Substitutions in a nanobody against a PadR family regulator

The surface this nanobody came to cover ran across helices, strands and loops of its target, a PadR family transcriptional regulator from Actinomycetes. The structures and effects described here were all computed by a predictive model, and real binding may differ.

The target sequence was: MEPDAVHLVGQLRRGALEPCVLAVIAQQPTYGLDLARTLSELGLLESEGTLYPLLSRLRKRNLVTTAWQESPSGPPRRYYHITPAGKTGLATFTQEWGRFRQAVDLVIGDHA

The starting nanobody was: QWQLVESGGGLVQAGGSLRLSCTASGFTFSDYRTGWYRQTAGNEREWVAFIGSDGGIFYADSVKGRFTISRDNAKNTVYLQMNSLKPEDTAVYYCAALDDVMGKMLHWGQGTPVTVSS

Backbone model:
Amino acid sequence: MEPDAVHLVGQLRRGALEPCVLAVIAQQPTYGLDLARTLSELGLLESEGTLYPLLSRLRKRNLVTTAWQESPSGPPRRYYHITPAGKTGLATFTQEWGRFRQAVDLVIGDHA
Amino acid sequence: QWQLVESGGGLVQAGGSLRLSCTASGFTFSDYRTGWYRQTAGNEREWVAFIGSDGGIFYADSVKGRFTISRDNAKNTVYLQMNSLKPEDTAVYYCAALDDVMGKMLHWGQGTPVTVSS
């Protein structure tokens, strides 16, 4: 992939990261380091540093809440839970993404 | 530079009290989970108490009711008040700062030894 294309894909990844984070949390509550591992394995996260401010913003915006849960090998971990507002935001994004993806595919997806 | 400086350790009789202090420089405690770990010879460090960036306070079962953690954000300092000390509390006590969002260990202090004699 050309360096410019790698940069453009990075911009797209960052733009989609928030709804991906919400979707993972909605499937099952999780803690930050586990979330980072999951997203990195999917190629959706290049750096844990990107996730830190995002989770802080989601919490401030009431799209997620946190709860402390016991850990077998250390202090309690902060688990993230999706809120009703977060579920609504995720549903809205999913609908808009489908429409956007279809439009983009119509224009560029058949040029291969 | 990030620094954590502990003080207040020493020798105390069983049933006595000590107050540990830890002052941070180079960063703001209130943005992080801060607290205390301890280590006895030949063992891994165990957590003792911590306070989250949102003010949530947690204690290990072995110290509940005897130890109290607090934080003074204006002085960038966290305290551990240790009452009703037991010989089992003998350890080197470490101040620590963790990323409260991700849960990653970031910094340790140098440690302050506490000895509780019977």

The starting design had no reliable predicted placement on the target. Each mutant was made from the best nanobody so far, called the incumbent, with substitutions in its binding loops, CDR1, CDR2 and CDR3.

The first mutant carried Gly56Ser in CDR2, with no established contacts to lose. The predicted effect was positive, and it became the incumbent. Ser56 hydrogen-bonded to and lay against target Trp68, suggesting that a small polar side chain gave the loop a foothold that glycine could not.

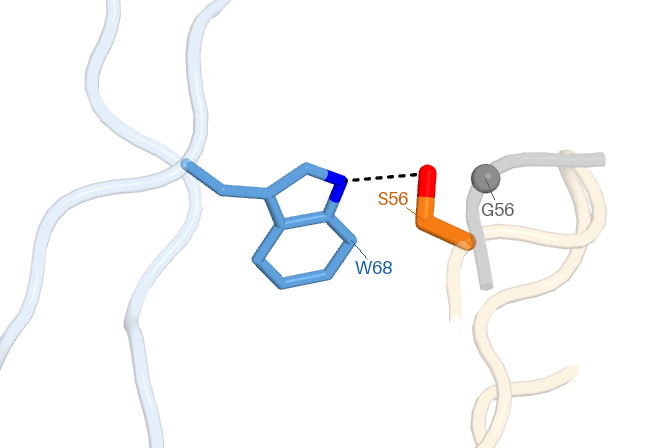
Gly56Ser beside target Trp68, with the old residue in gray, the new in orange and the target in blue. In every panel, a dashed line is a polar contact in that particular model; the text follows the consensus of the predictions, so the two can differ.

Next came Phe50Leu and Asp54Phe in CDR2, with Met102Asn in CDR3. Phe50 had touched target Trp68, Pro75 and Pro76, Asp54 had bonded to target Trp68 and Arg78, and Met102 had nestled among target Gly32, Leu33, Leu51 and Tyr52. This mutant was predicted to bind far more weakly. It had no dependable placement, perhaps because it gave up both hydrophobic packing and a salt bridge.

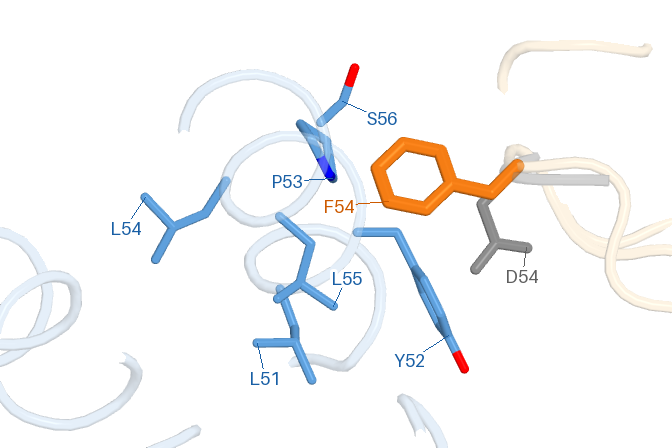
Asp54Phe near target Leu51, Tyr52 and Leu55, with the old binder laid onto the new pose.

Phe58Tyr added a hydroxyl to a CDR2 ring resting on target Trp68 and Pro76. The predicted effect was strongly negative. The pose became uncertain, possibly because the hydroxyl found neither room nor a partner.

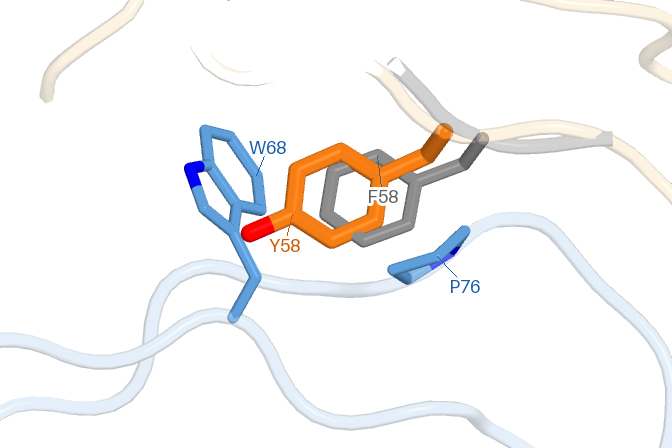
Phe58Tyr with target Trp68 and Pro76.

In CDR3, Lys104Ile replaced a lysine that formed a salt bridge with target Glu48. The mutant was predicted to bind more weakly. No clear pose emerged, and the lost charge pairing was a likely cause.

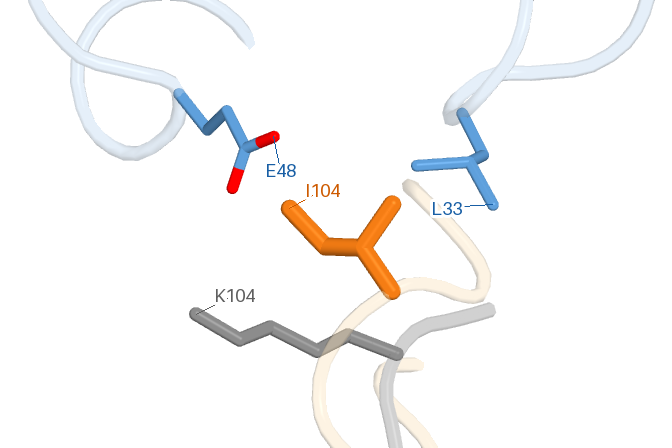
Lys104Ile with target Leu33 and Glu48.

Phe50Pro exchanged the ring lying against target Trp68, Pro75 and Pro76 for proline. A large negative effect was predicted, and the placement was unresolved. Proline offers less packing surface and may also have distorted the backbone.

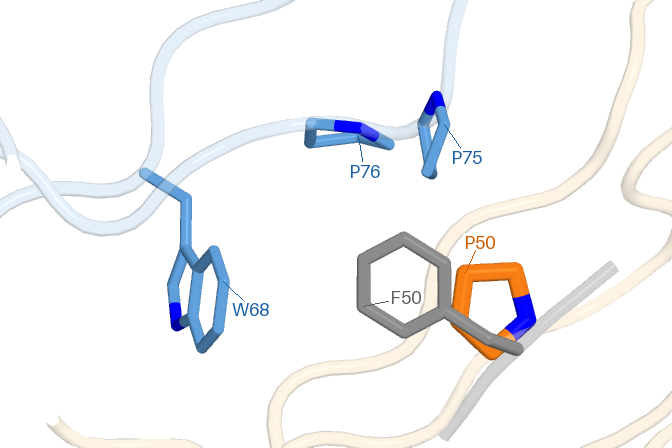
Phe50Pro with target Trp68, Pro75 and Pro76.

Another mutant combined Ser53Trp in CDR2 with Asp100Tyr and Val101Leu in CDR3. Ser53 had grazed target Arg78, Asp100 had formed a salt bridge with it, and Val101 had touched target Tyr52 and Leu55. The predicted effect was sharply negative, leaving no trustworthy pose. Added bulk and lost charge were plausible causes, though no single substitution could be blamed.

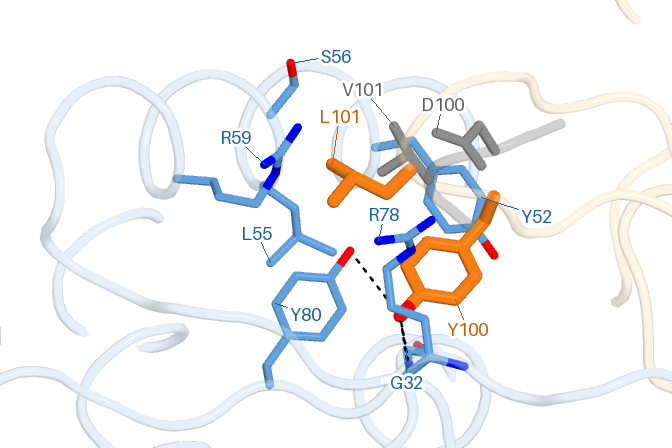
Val101Leu and Asp100Tyr with target Tyr52, Leu55, Arg78 and Tyr80.

Met102Phe put a ring where methionine had fitted among target Gly32, Leu33, Leu51 and Tyr52. The nanobody was predicted to bind much more weakly. Its position was uncertain, and the pocket may have been poorly shaped for a rigid, flat side chain.

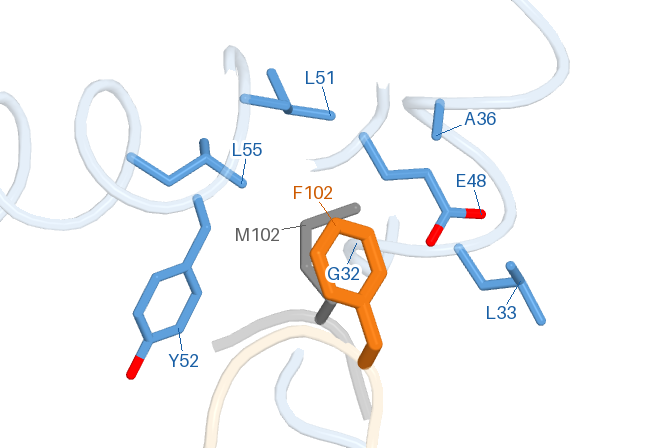
Met102Phe with target Gly32, Leu33, Leu51 and Tyr52.

Arg33Tyr in CDR1 arrived with Val101Ile and Lys104Arg. Arg33 had leaned on target Trp68, near the like charge of target Arg78. Val101 had touched target Tyr52 and Leu55, and Lys104 had paired with target Glu48. This mutant was predicted to bind more tightly, and all three substitutions entered the incumbent.

Tyr33 spread across target Trp68, Pro75 and Pro76, hydrogen-bonding to the backbone of the last. Ile101 additionally reached target Ser56, while Arg104 kept the salt bridge and met target Leu33. Reduced repulsion and broader packing probably outweighed losses elsewhere, including Met102's packing against target Leu33, but the credit could not be divided.

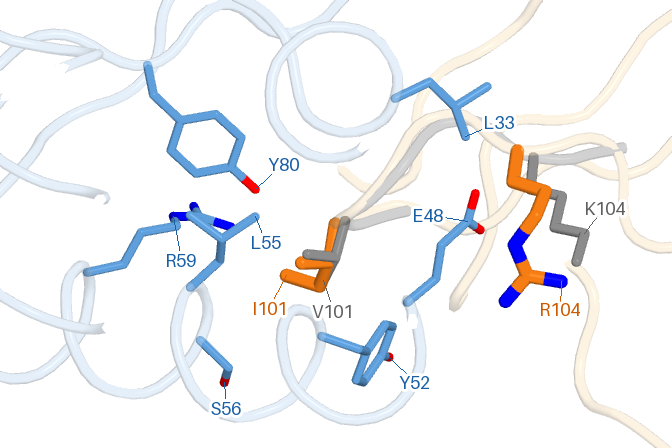
Val101Ile and Lys104Arg with target Leu33, Glu48, Tyr52, Leu55 and Ser56.

Tyr33Met then replaced the tyrosine covering target Trp68, Pro75 and Pro76. The predicted effect was about neutral, and the incumbent stayed. Methionine lost target Pro76 but held the other two, and binder Asp100 gained contact with target Trp68, which may have compensated.

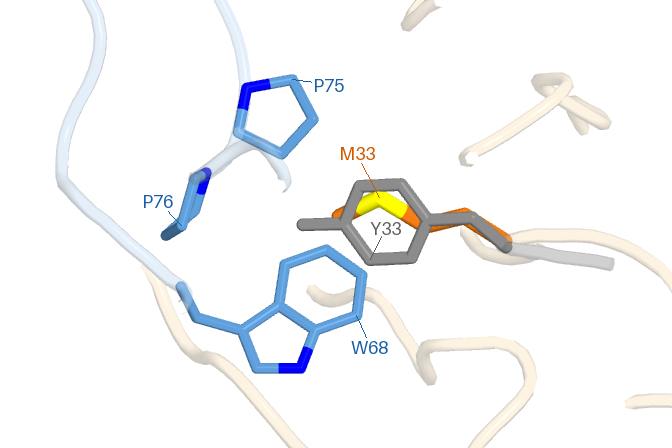
Tyr33Met with target Trp68, Pro75 and Pro76.

Met102Leu changed a side chain now surrounded by target Gly32, Glu48, Leu51 and Tyr52. The mutant was predicted to bind far more tightly and became the incumbent. Leucine kept those contacts and the backbone hydrogen bond to target Leu33, and restored packing against that residue. Nearby, binder Asp99 gained a hydrogen bond to target Tyr52, and the backbone of binder Gly103 gained one to target Tyr31. The compact, branched side chain seemingly helped the whole loop settle.

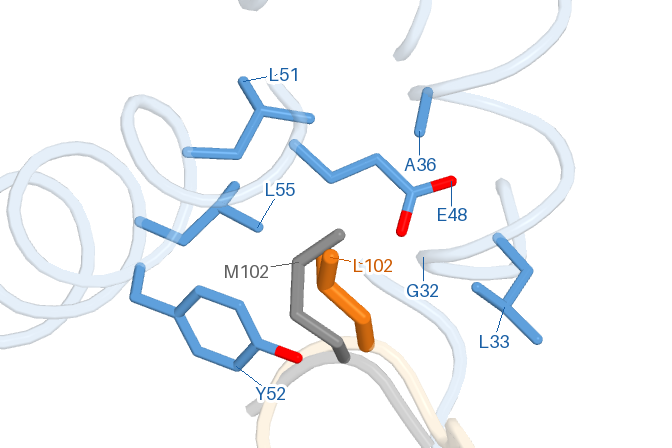
Met102Leu with target Gly32, Leu33, Glu48, Leu51 and Tyr52.

Leu102Phe put a ring into the same pocket. The predicted effect was strongly negative. Phenylalanine kept the packing partners and even reached target Ala36, but the backbone bond to target Leu33 disappeared, as did Ile101's backbone bond to target Tyr80 and Asp54's salt bridge. The ring probably made room by displacing the binder.

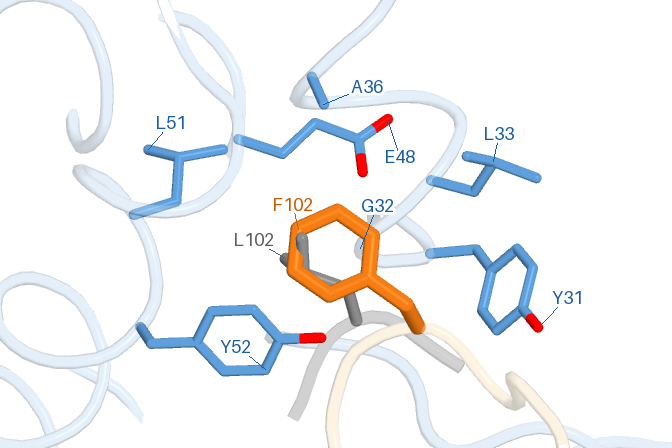
Leu102Phe with target Tyr31, Leu33, Ala36 and Tyr52.

Tyr33Phe removed the hydroxyl from the residue hydrogen-bonded to the backbone of target Pro76. This mutant was predicted to bind more weakly. The ring still touched target Trp68 and Pro75 but lost target Pro76. Methionine had lost it too without penalty, so perhaps a flexible chain could adjust where a bare ring could not.

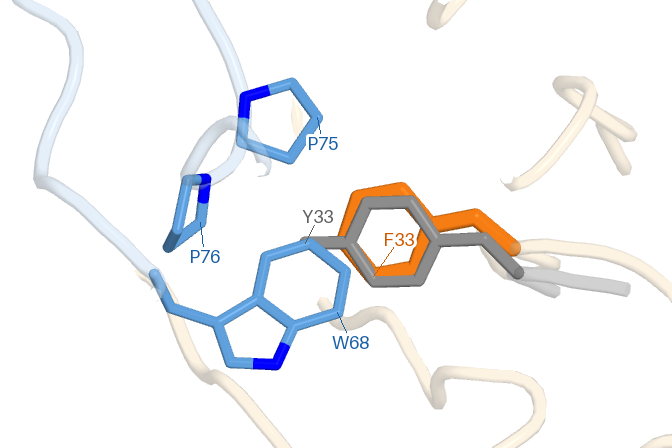
Tyr33Phe with target Trp68, Pro75 and Pro76.

Asp54Ser replaced the carboxylate that hydrogen-bonded to target Trp68 and paired with target Arg78. A negative effect was predicted. Serine, probably too short and lacking the charge, made no lasting contact, and binder Ser56 also lost its hydrogen bond to target Trp68.

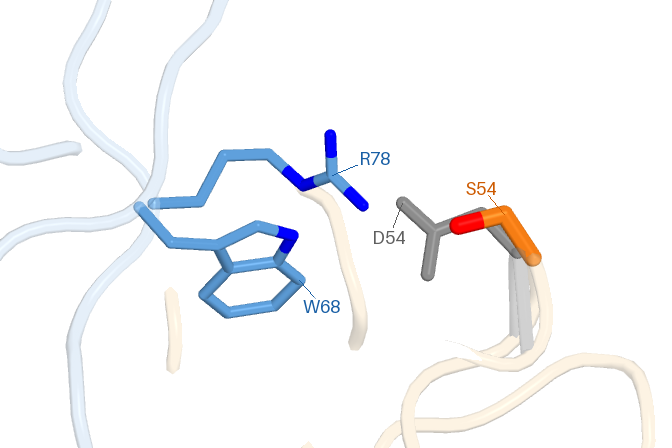
Asp54Ser with target Trp68 and Arg78.

Gly52Leu added a side chain where CDR2 had only brushed target Trp68. The mutant was predicted to bind much more weakly. Leucine did press against the tryptophan, but Asp54 lost both its bonds and Tyr33 stopped packing against target Pro76. Glycine had apparently left room for its neighbors to approach.

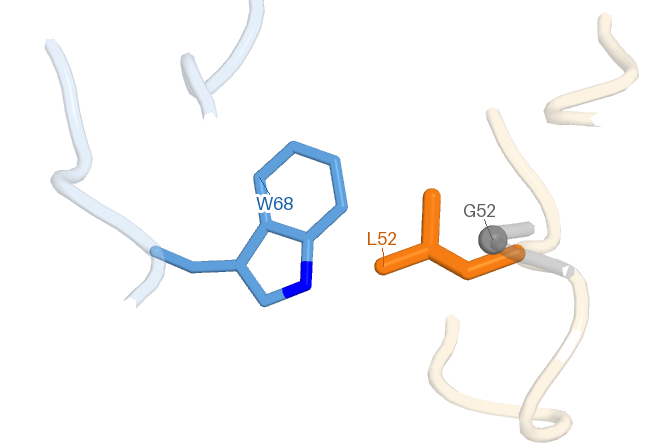
Gly52Leu with target Trp68.

Phe50Asn swapped a ring, by now resting on target Pro75 alone, for a small amide. The predicted effect was heavily negative. Asparagine scarcely reached the proline, Tyr33's packing against target Pro76 vanished, and binder Trp47 lost its hydrogen bond to the backbone of target Gly74. The ring may have supported this whole cluster.

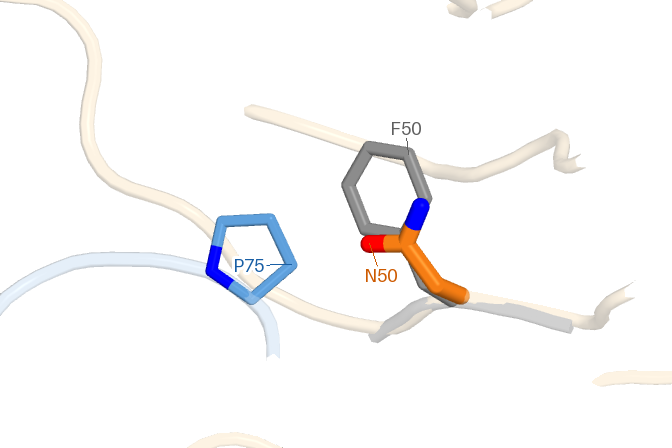
Phe50Asn with target Pro75.

Asp99Arg, Asp100Thr and Ile101Leu rewrote a stretch of CDR3. Asp99 had bonded to target Tyr52, Asp100 had paired with target Arg78, and Ile101 had touched target Tyr52 and Leu55. The mutant was predicted to bind far more weakly and could not be placed reliably. A more positive loop may have suited target Arg78 poorly, though the substitutions were not tested separately.

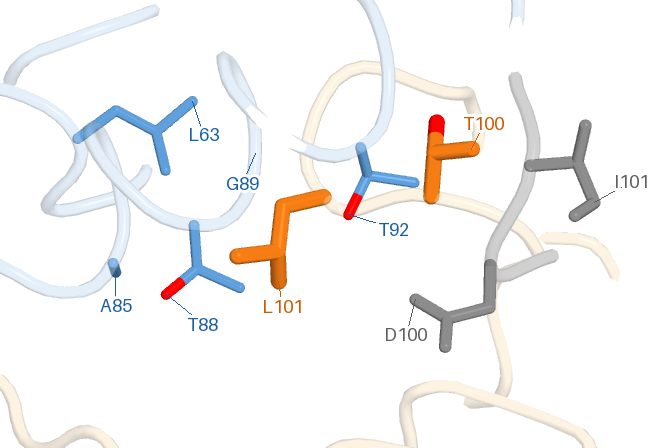
Ile101Leu and Asp100Thr near target Leu63, Ala85 and Thr88, with the old binder laid onto the new pose.

Phe50Glu introduced a charge where the ring met target Pro75. The predicted effect was large and negative. Glutamate only skimmed target Trp68, Pro75 and Pro76, while Tyr33 left the prolines for target Arg78. A carboxylate was probably a poor match for this nonpolar patch.

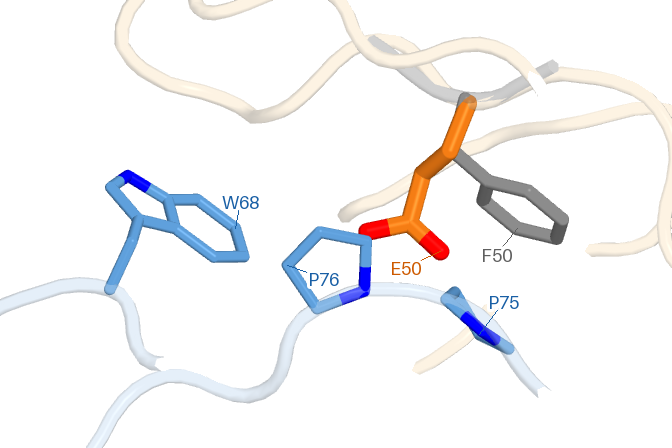
Phe50Glu with target Trp68, Pro75 and Pro76.

Ile101Tyr enlarged the side chain lying on target Tyr52 and Leu55. This mutant was predicted to bind much more weakly. Tyrosine traded target Leu55 for target Arg59, Thr66 and Arg78, while Asp99 lost its hydrogen bond and Leu102 lost target Glu48 and Leu51. The extra bulk likely levered CDR3 partly out of its pocket.

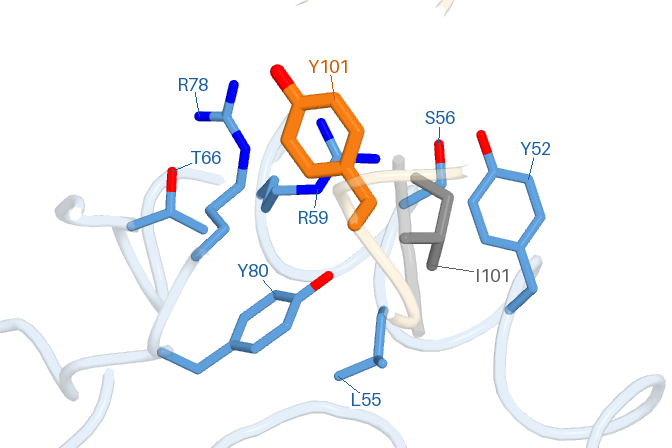
Ile101Tyr with target Tyr52, Leu55, Arg59, Thr66 and Arg78.

The best design carried Arg33Tyr, Gly56Ser, Val101Ile, Met102Leu and Lys104Arg. It was predicted to bind far more tightly than the start, with a confidently modelled interface.

Its sequence was: QWQLVESGGGLVQAGGSLRLSCTASGFTFSDYYTGWYRQTAGNEREWVAFIGSDGSIFYADSVKGRFTISRDNAKNTVYLQMNSLKPEDTAVYYCAALDDILGRMLHWGQGTPVTVSS

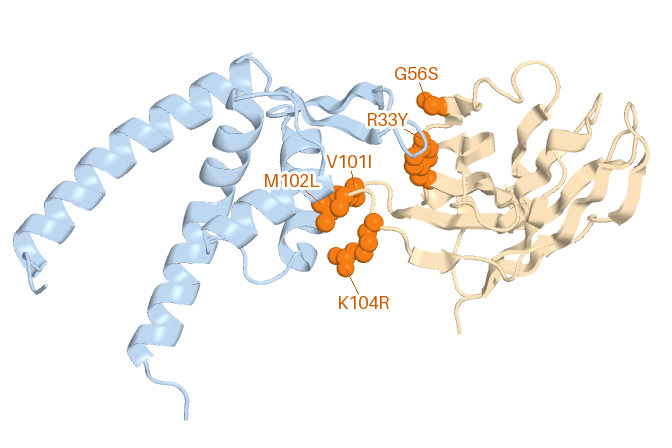
The final complex, with the target in pale blue, the binder in pale orange and the substituted side chains as orange spheres.

On the target's helices, the predictions favored branched hydrophobic side chains from CDR3: Leu102 in the pocket lined by target Leu33, Leu51 and Tyr52, with Ile101 alongside, although isoleucine was never tested alone. Around them, binder Asp99 bonded to target Tyr52, Asp100 paired with target Arg78, and a positive residue at binder position 104 met target Glu48.

Around target Trp68, Pro75 and Pro76, they favored the binder's Phe50, Phe58 and tyrosine or methionine at 33, flanked by framework Tyr37 and Trp47. Binder Asp54 and Ser56 supplied polar bonds, and Gly52 left space. The changes to avoid in the binder were rings at 101 or 102, bulk at 52, a hydroxyl at 58, phenylalanine at 33, loss of the ring at 50, and loss of charge at 54 or 104.